A nanobody against an IS402-like domain protein

Our target is an insertion element IS402-like domain-containing protein from Burkholderiaceae, or possibly one domain of it.

Target sequence: MLQIPLTDADWARVQSLFPVVSSGRGRPRRSDREILNAILWVQQTKEKWHRLPATFPPQQTCYLRYMAWKKTGVLDQVNERLPLCDHELSTC

Starting nanobody: QVQLVESGGGLVQPGGSLRLSCAASGFTVSEALMTWVRQAPGKGPEWIADIYEEGIMYRDDSTKGRFTISRDNAKNTLYLQMTSLKPEDTALYYCTARVLVDLITGIIEEYRGPGTQVTVSS

Computed backbone of the complex, before any changes:
Amino acid sequence: MLQIPLTDADWARVQSLFPVVSSGRGRPRRSDREILNAILWVQQTKEKWHRLPATFPPQQTCYLRYMAWKKTGVLDQVNERLPLCDHELSTC
Amino acid sequence: QVQLVESGGGLVQPGGSLRLSCAASGFTVSEALMTWVRQAPGKGPEWIADIYEEGIMYRDDSTKGRFTISRDNAKNTLYLQMTSLKPEDTALYYCTARVLVDLITGIIEEYRGPGTQVTVSS
Repeated sequence: MLQIPLTDADWARVQSLFPVVSSGRGRPRRSDREILNAILWVQQTKEKWHRLPATFPPQQTCYLRYMAWKKTGVLDQVNERLPLCDHELSTC
Repeated sequence: QVQLVESGGGLVQPGGSLRLSCAASGFTVSEALMTWVRQAPGKGPEWIADIYEEGIMYRDDSTKGRFTISRDNAKNTLYLQMTSLKPEDTALYYCTARVLVDLITGIIEEYRGPGTQVTVSS
């Protein structure tokens, strides 16, 4: 049963999938951990992207990262390393 | 490079129909967050709908049911089918795209087309 936001322990299981990106070239980007938390929340709740709570990073940022991480296989690897909600068991 | 080009606008009588196109190049529409927007003279932008992979989120109740949005991925083009047009639908219609242009840096860029004018008048 996956906690959202991820615990430090669960984040550690997937952290290597999200390489550190240099900062200091203007405005800092949202952390990959915070963006992943939003993606997992949408998957777990089955809510539409426009219903993403304001406590998460901007919905458009999260949506575009979701599309990219899905295309590159990053989300599949996240699903393999984490015990996701029952909605995701049929894809594993 | 990146381009958005709207077409299909024009002068139409009340109750008429138009089909607008937004042709994209330099990125794939199915991988971007696409939006139809309109702006009447002297007013701020009005967001009609956002197009997500799971469906369309209509943001403007006054056009819901009269406007239909579709996407043709093979042509990299969005469409806006408008019916039962009213004088208050008179506006510049354009599409926007938000595109993740670099996965490593996470940079998102926003693009806007020049728009196509729709005028509903007798």

The site is mostly helical, running from the target's Gln59 to Thr72, with nearby loops supplying Arg29, Trp49 and His50. We number each chain sequentially, without an antibody scheme. At the start, the nanobody's CDR2 lies near target Trp49 and Tyr63, while CDR3 covers Leu64 and reaches Arg29.

All the structures, and every verdict on whether binding rises or falls, come from computation and have not been checked by experiment. Each design makes changes to the current lead, the best nanobody so far.

1. We begin with L33H+E54W. The binder's Leu33 rests against target Gln60 and Tyr63, and its Glu54 hydrogen-bonds to the backbone of target Trp49. This design ranks far worse than the starting nanobody. No reliable binding arrangement emerges, so contacts cannot tell us which change is responsible.

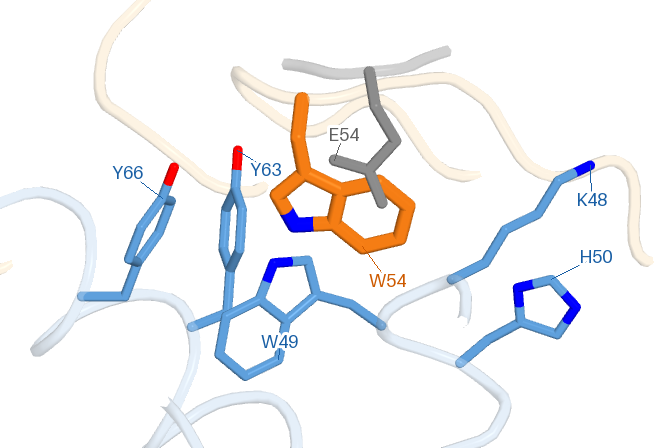
E54W laid onto the earlier pose near target Trp49 and His50, with the old side chain gray, the new one orange and target residues blue. These views use one predicted model apiece and draw its polar contacts as dashes; a bond that most other predictions lack is treated as absent in the text.

2. Next is R98L+L100I, in CDR3. Arg98 lies against target Gln60 and hydrogen-bonds to it, while Leu100 touches target Leu64 and Arg65. The pair is predicted to be neutral, and we keep the starting nanobody. Leu98 meets target Gln60 and Leu64, and Ile100 retains its predecessor's partners. Added nonpolar contact may offset the missing hydrogen bond.

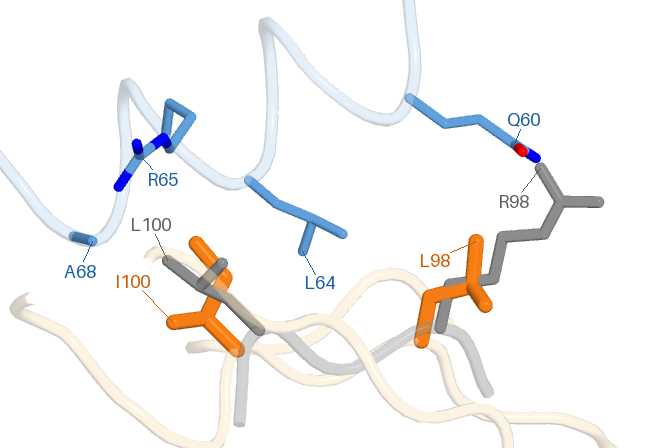
R98L+L100I beside target Gln60, Leu64, Arg65 and Ala68.

3. Now consider L33F+T105I. Leu33 contacts target Gln60 and Tyr63, and Thr105 makes a backbone hydrogen bond with target Arg29. The design scores below the current lead. Its placement is uncertain; phenylalanine might crowd the interface, but we cannot separate the two changes.

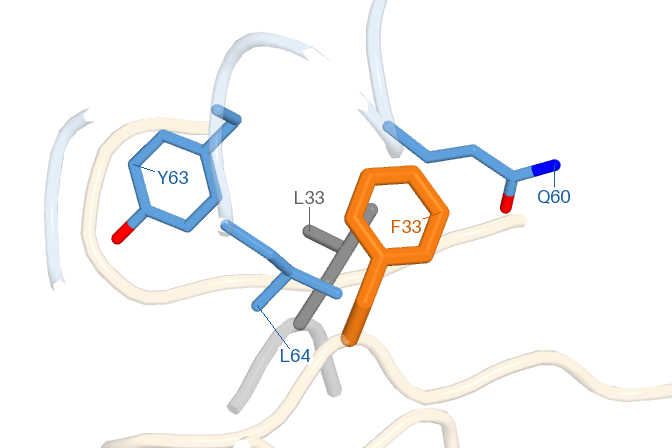
L33F with target Gln60, Tyr63 and Leu64.

4. In M57L+R98M, the outgoing methionine touches target His50, and the arginine hydrogen-bonds to target Gln60. This nanobody is predicted to bind more tightly and becomes the current lead. It shifts on the site, with Leu57 against target Tyr63 and Met98 across target Gln60, Thr61 and Leu64. Binder Thr35 and Asp50 gain hydrogen bonds to Gln60, while binder Glu31 loses its salt bridge to target Lys71. A closer fit around Gln60 plausibly outweighs that loss.

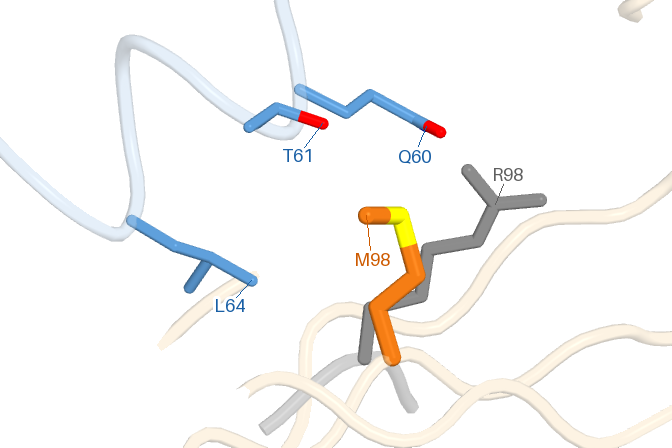
R98M alongside target Gln60, Thr61 and Leu64.

5. From there we try E54Y+M98S. Glu54 now sits against target Met67, and Met98 covers target Gln60, Thr61 and Leu64. The combination is predicted to be strongly deleterious. Tyr54 only grazes Met67, and Ser98 scarcely reaches Gln60 and Leu64. Serine is probably too small to fill methionine's space, though the tyrosine may also contribute.

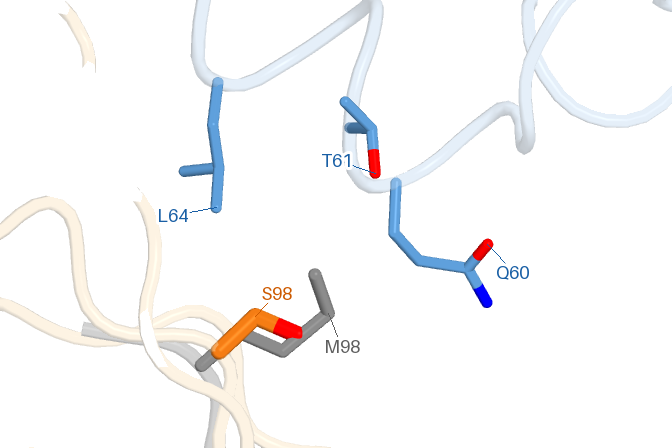
M98S with target Gln60, Thr61 and Leu64.

6. G55R+G106E replaces two glycines. Gly55 has no consistent partner, and Gly106 just brushes target Arg65. The design ranks better, and both changes carry forward. Arg55 leans on target Tyr63. Glu106 forms salt bridges with target Arg27 and Arg65 and hydrogen-bonds to Trp69, although the target's negatively charged Asp32 is close. The binder's framework Trp47 also joins the interface. Both new side chains may help by reaching surface that glycine cannot.

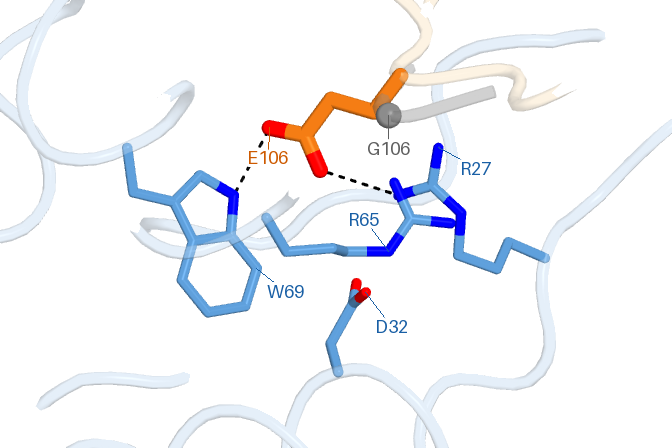
G106E among target Arg27, Asp32, Arg65 and Trp69.

7. Take T35Y+R55L. Thr35 now has only a glancing contact with target Gln60, while Arg55 lies on target Tyr63. Predicted binding is weaker. The nanobody docks differently, with Tyr35 skimming target Lys71 and Leu55 meeting target Arg30 and making a backbone hydrogen bond with Arg65. Perhaps the earlier arrangement cannot accommodate this pair.

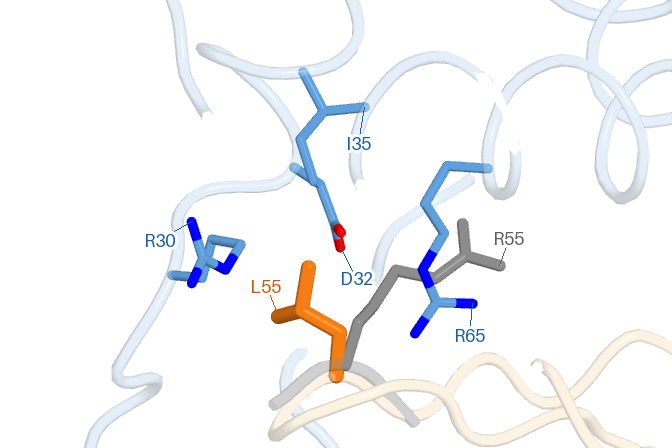
R55L near target Arg30 and Arg65, with the old binder laid onto the new pose.

8. Here we combine L33H+R55Y+L103I. The outgoing residues touch, respectively, the target's Gln60, its Tyr63, and its Ala68 and Thr72. The result scores far below the current lead, with no dependable docking. Histidine at binder position 33 has now appeared in two poor designs, which is suggestive without isolating it.

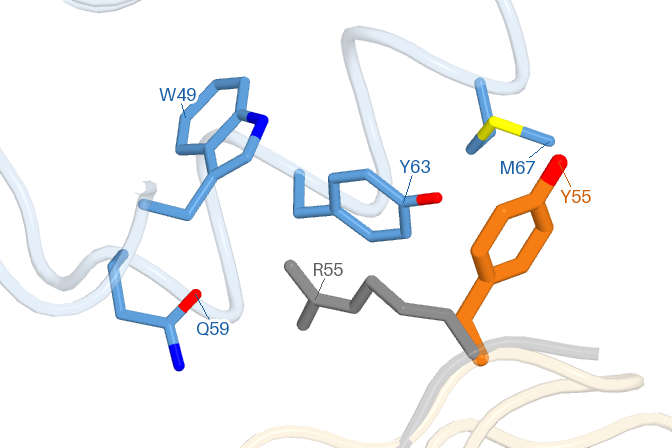
R55Y laid onto the earlier pose, near target Trp49, Gln59, Tyr63 and Met67.

9. M98L+L103E+E106T falls entirely within CDR3. Met98 spans target Gln60, Thr61 and Leu64; Leu103 touches target Ala68 and Thr72; Glu106 engages target Arg27, Arg65 and Trp69. Together these changes are predicted to be beneficial, and this becomes the current lead. Leu98 keeps the Gln60 contact, and Glu103 forms a salt bridge with target Lys71. Thr106 hydrogen-bonds to target Arg29 and Arg65 while resting on Trp69. The new bonds, and less repulsion from target Asp32, may more than repay the salt bridges given up.

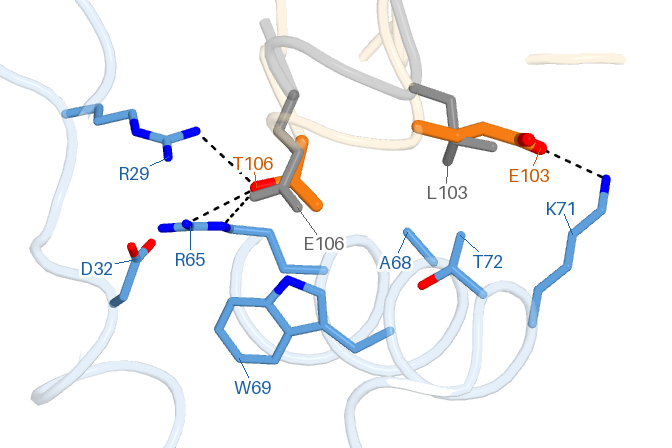
L103E+E106T with target Arg29, Arg65, Trp69 and Lys71.

10. We turn to Y58N+E109D. Tyr58 hardly touches target His50, and Glu109 has no regular partner on the target. The design ranks far worse. Asp109 gains a salt bridge to target Arg25, but Asn58 makes no lasting contact, and binder Trp47 and Asp50 lose interactions around target Gln59 and Gln60. Tyr58 may support those neighbors from within the nanobody.

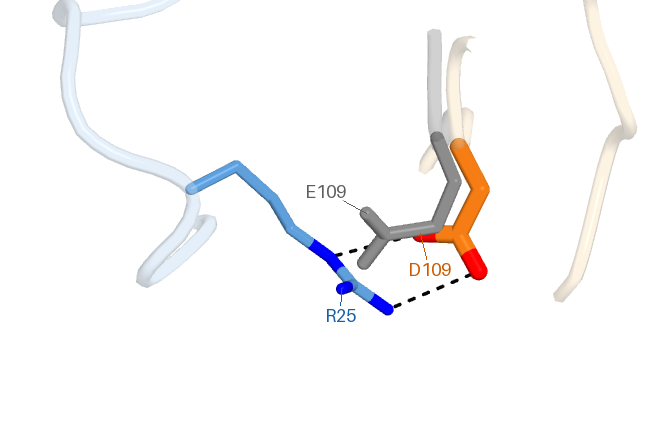
E109D and target Arg25.

11. What about R55G+L57F? Arg55 hydrogen-bonds to target Gln59 and lies on Tyr63, while Leu57 nestles among target Trp49, His50 and Gln59. This nanobody is predicted to bind much more weakly. It adopts another orientation, where Gly55 has no stable contact and Phe57 keeps only His50. Losing the arginine's reach, adding a bulky ring, or both could unseat CDR2.

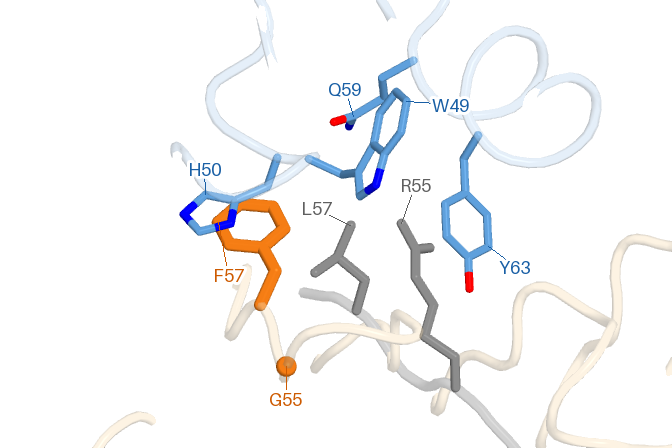
R55G+L57F beside target Trp49, His50, Gln59 and Tyr63.

12. E103D+I107V shortens two side chains. Glu103 pairs with target Lys71, and Ile107 touches target Val21. The design ranks about level with the current lead, which stays in place. Asp103 preserves the salt bridge, suggesting that charge matters more than length there. Val107 only skims target Val21 and Arg29, apparently at little cost.

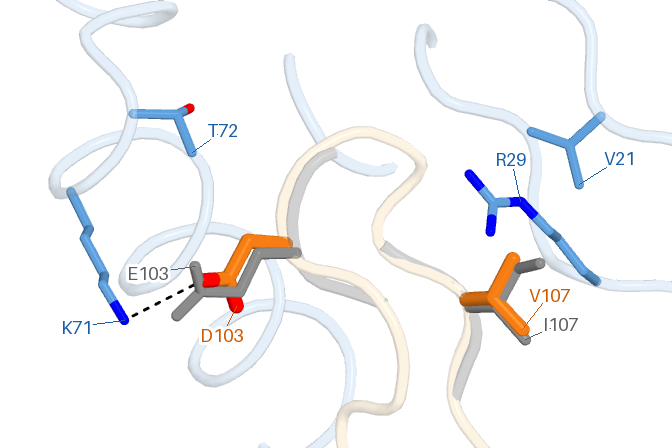
E103D+I107V with target Val21, Arg29, Lys71 and Thr72.

13. Next comes L33E+R59G. Leu33 rests on target Gln60, and the binder's Arg59 grazes target His50. The predicted effect is strongly deleterious, and there is no trustworthy complex to inspect. Burying a charge at position 33 could be costly, and glycine could loosen CDR2, but both ideas are conjecture.

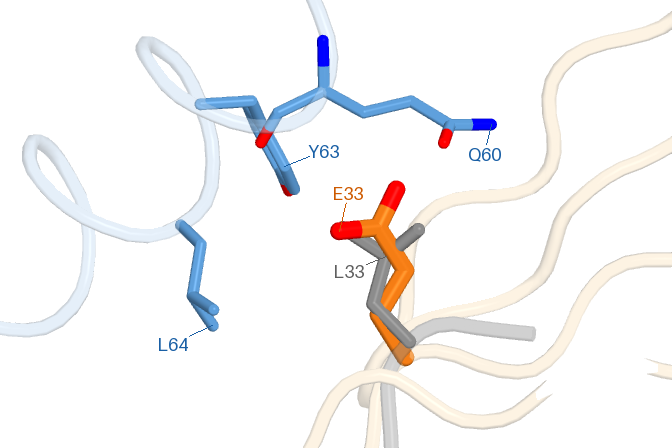
L33E near target Gln60, Tyr63 and Leu64.

14. In Y58A+T106D, the outgoing tyrosine brushes target His50, while the threonine hydrogen-bonds to target Arg29 and Arg65 and touches Trp69. This scores far below the current lead and cannot be placed reliably. An earlier lead carries glutamate at 106, so negative charge alone is an unlikely explanation. Aspartate's shorter reach or the missing tyrosine may matter.

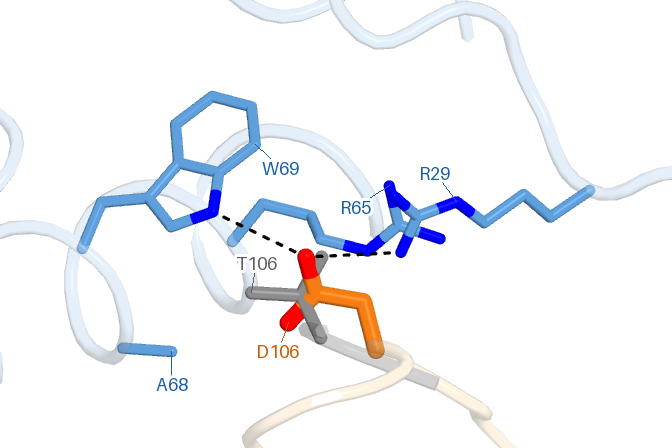
T106D among target Arg29, Arg65, Ala68 and Trp69.

15. L33T+L98N exchanges two leucines, both against target Gln60, for polar residues. Binding is predicted to be much weaker. We get no convincing arrangement to read contacts from, but the outcome fits a preference for nonpolar surface beside that glutamine.

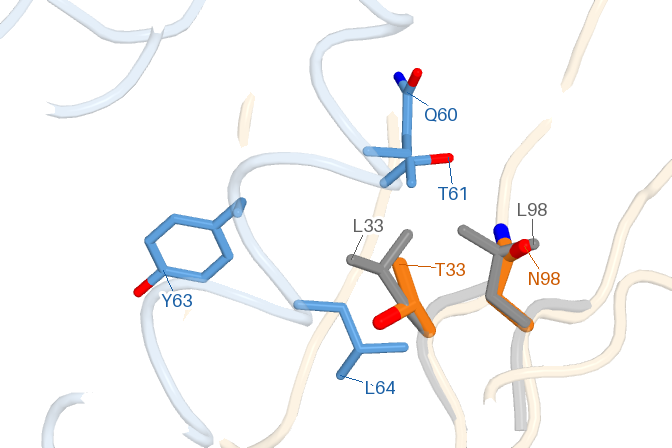
L33T+L98N laid onto the earlier pose, near target Gln60, Thr61, Tyr63 and Leu64.

16. Now we have R55L+R59H. The binder's Arg55 engages target Gln59 and Tyr63, and its Arg59 lightly touches target His50. The design ranks worse. Leu55 scarcely reaches Tyr63, and His59 has no consistent partner. Although some contacts appear elsewhere, binder positions 50 and 55 both lose their hydrogen bonds to target Gln59, which may explain the decline.

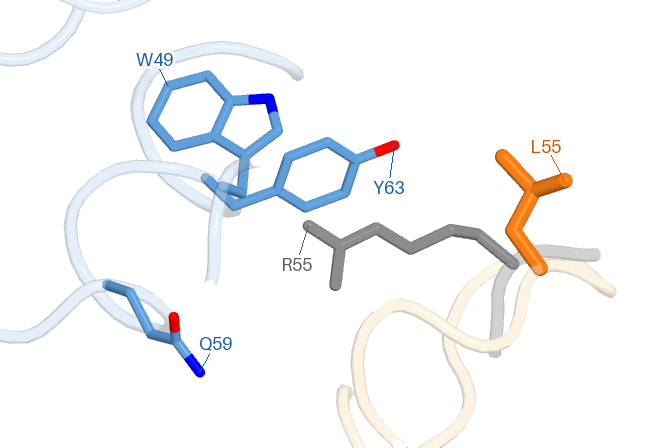
R55L beside target Trp49, Gln59 and Tyr63.

17. Consider T35V+I108T. Thr35 grazes target Gln60, and Ile108 lies across target Leu64 and Arg65. The pair is predicted to be deleterious. Val35 settles against Gln60, but Thr108 retains only Leu64. The smaller, more polar threonine probably covers the helix less well, though removing the hydroxyl at 35 could also count.

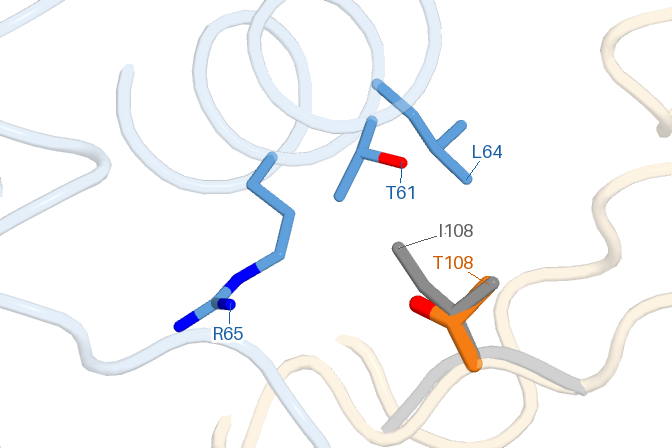
I108T with target Thr61, Leu64 and Arg65.

18. Y52G+R55V alters CDR2, where Tyr52 lies over target Tyr63, Leu64 and Met67, and Arg55 engages target Gln59 and Tyr63. It ranks far worse than the current lead. Gly52 has no lasting contact, and Val55 touches Tyr63 without bonding to Gln59. Losing both the aromatic cover and that hydrogen bond is the likely reason.

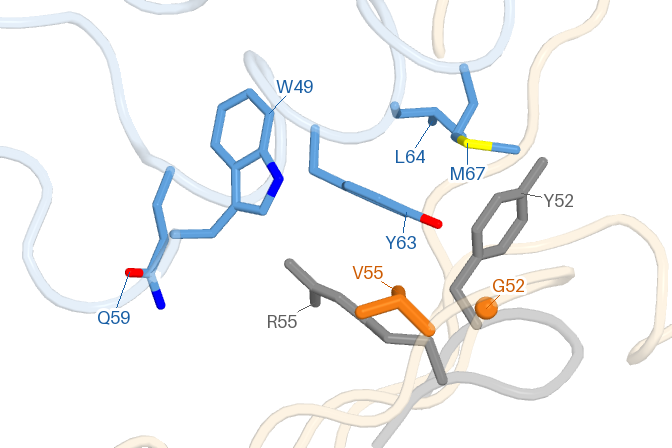
Y52G+R55V near target Gln59, Tyr63, Leu64 and Met67.

The best nanobody overall is design 9, which differs from the start by G55R+M57L+R98L+L103E+G106T. It ranks far better than the starting nanobody, and its interface is predicted with confidence.

Final sequence: QVQLVESGGGLVQPGGSLRLSCAASGFTVSEALMTWVRQAPGKGPEWIADIYEERILYRDDSTKGRFTISRDNAKNTLYLQMTSLKPEDTALYYCTALVLVDEITTIIEEYRGPGTQVTVSS

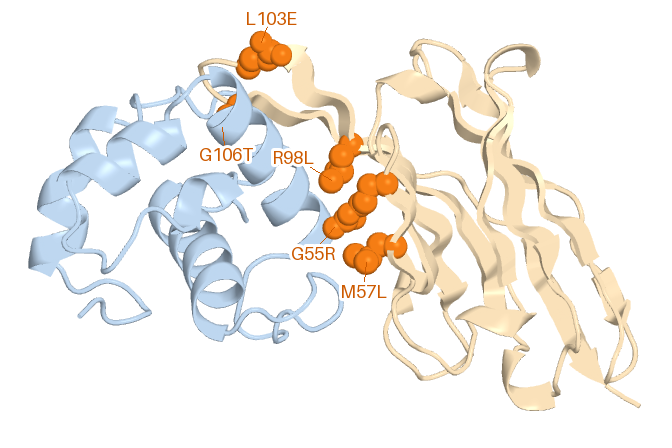
The whole final complex, with the target pale blue, the binder pale orange and side chains that differ from the start as orange spheres.

So what does this target want? Changes always come in groups here, so preferences at single positions are inferences. Along the target helix, the predictions favor nonpolar cover: binder Leu33 and Leu98 against Gln60, aromatic Tyr52 over Tyr63, Leu64 and Met67, and Leu100 and Ile108 around Leu64. Methionine also appears suitable at 98, as does isoleucine at 100.

Around that center, they favor well-placed polar partners. Binder Asp50 and Arg55 hydrogen-bond to target Gln59, an acidic residue at 103 pairs with target Lys71, and Thr106 bonds to target Arg29 and Arg65. Binder Trp47 and Leu57 add cover over target His50.

The predictions argue against replacing the binder's Leu33 or Arg55, stripping away Tyr52, or putting small polar residues at 98 or 108. They also favor keeping its Tyr58, even though that residue hardly meets the target, and give little reason to trade the contacts around target Gln59 and Gln60 for a salt bridge at the edge.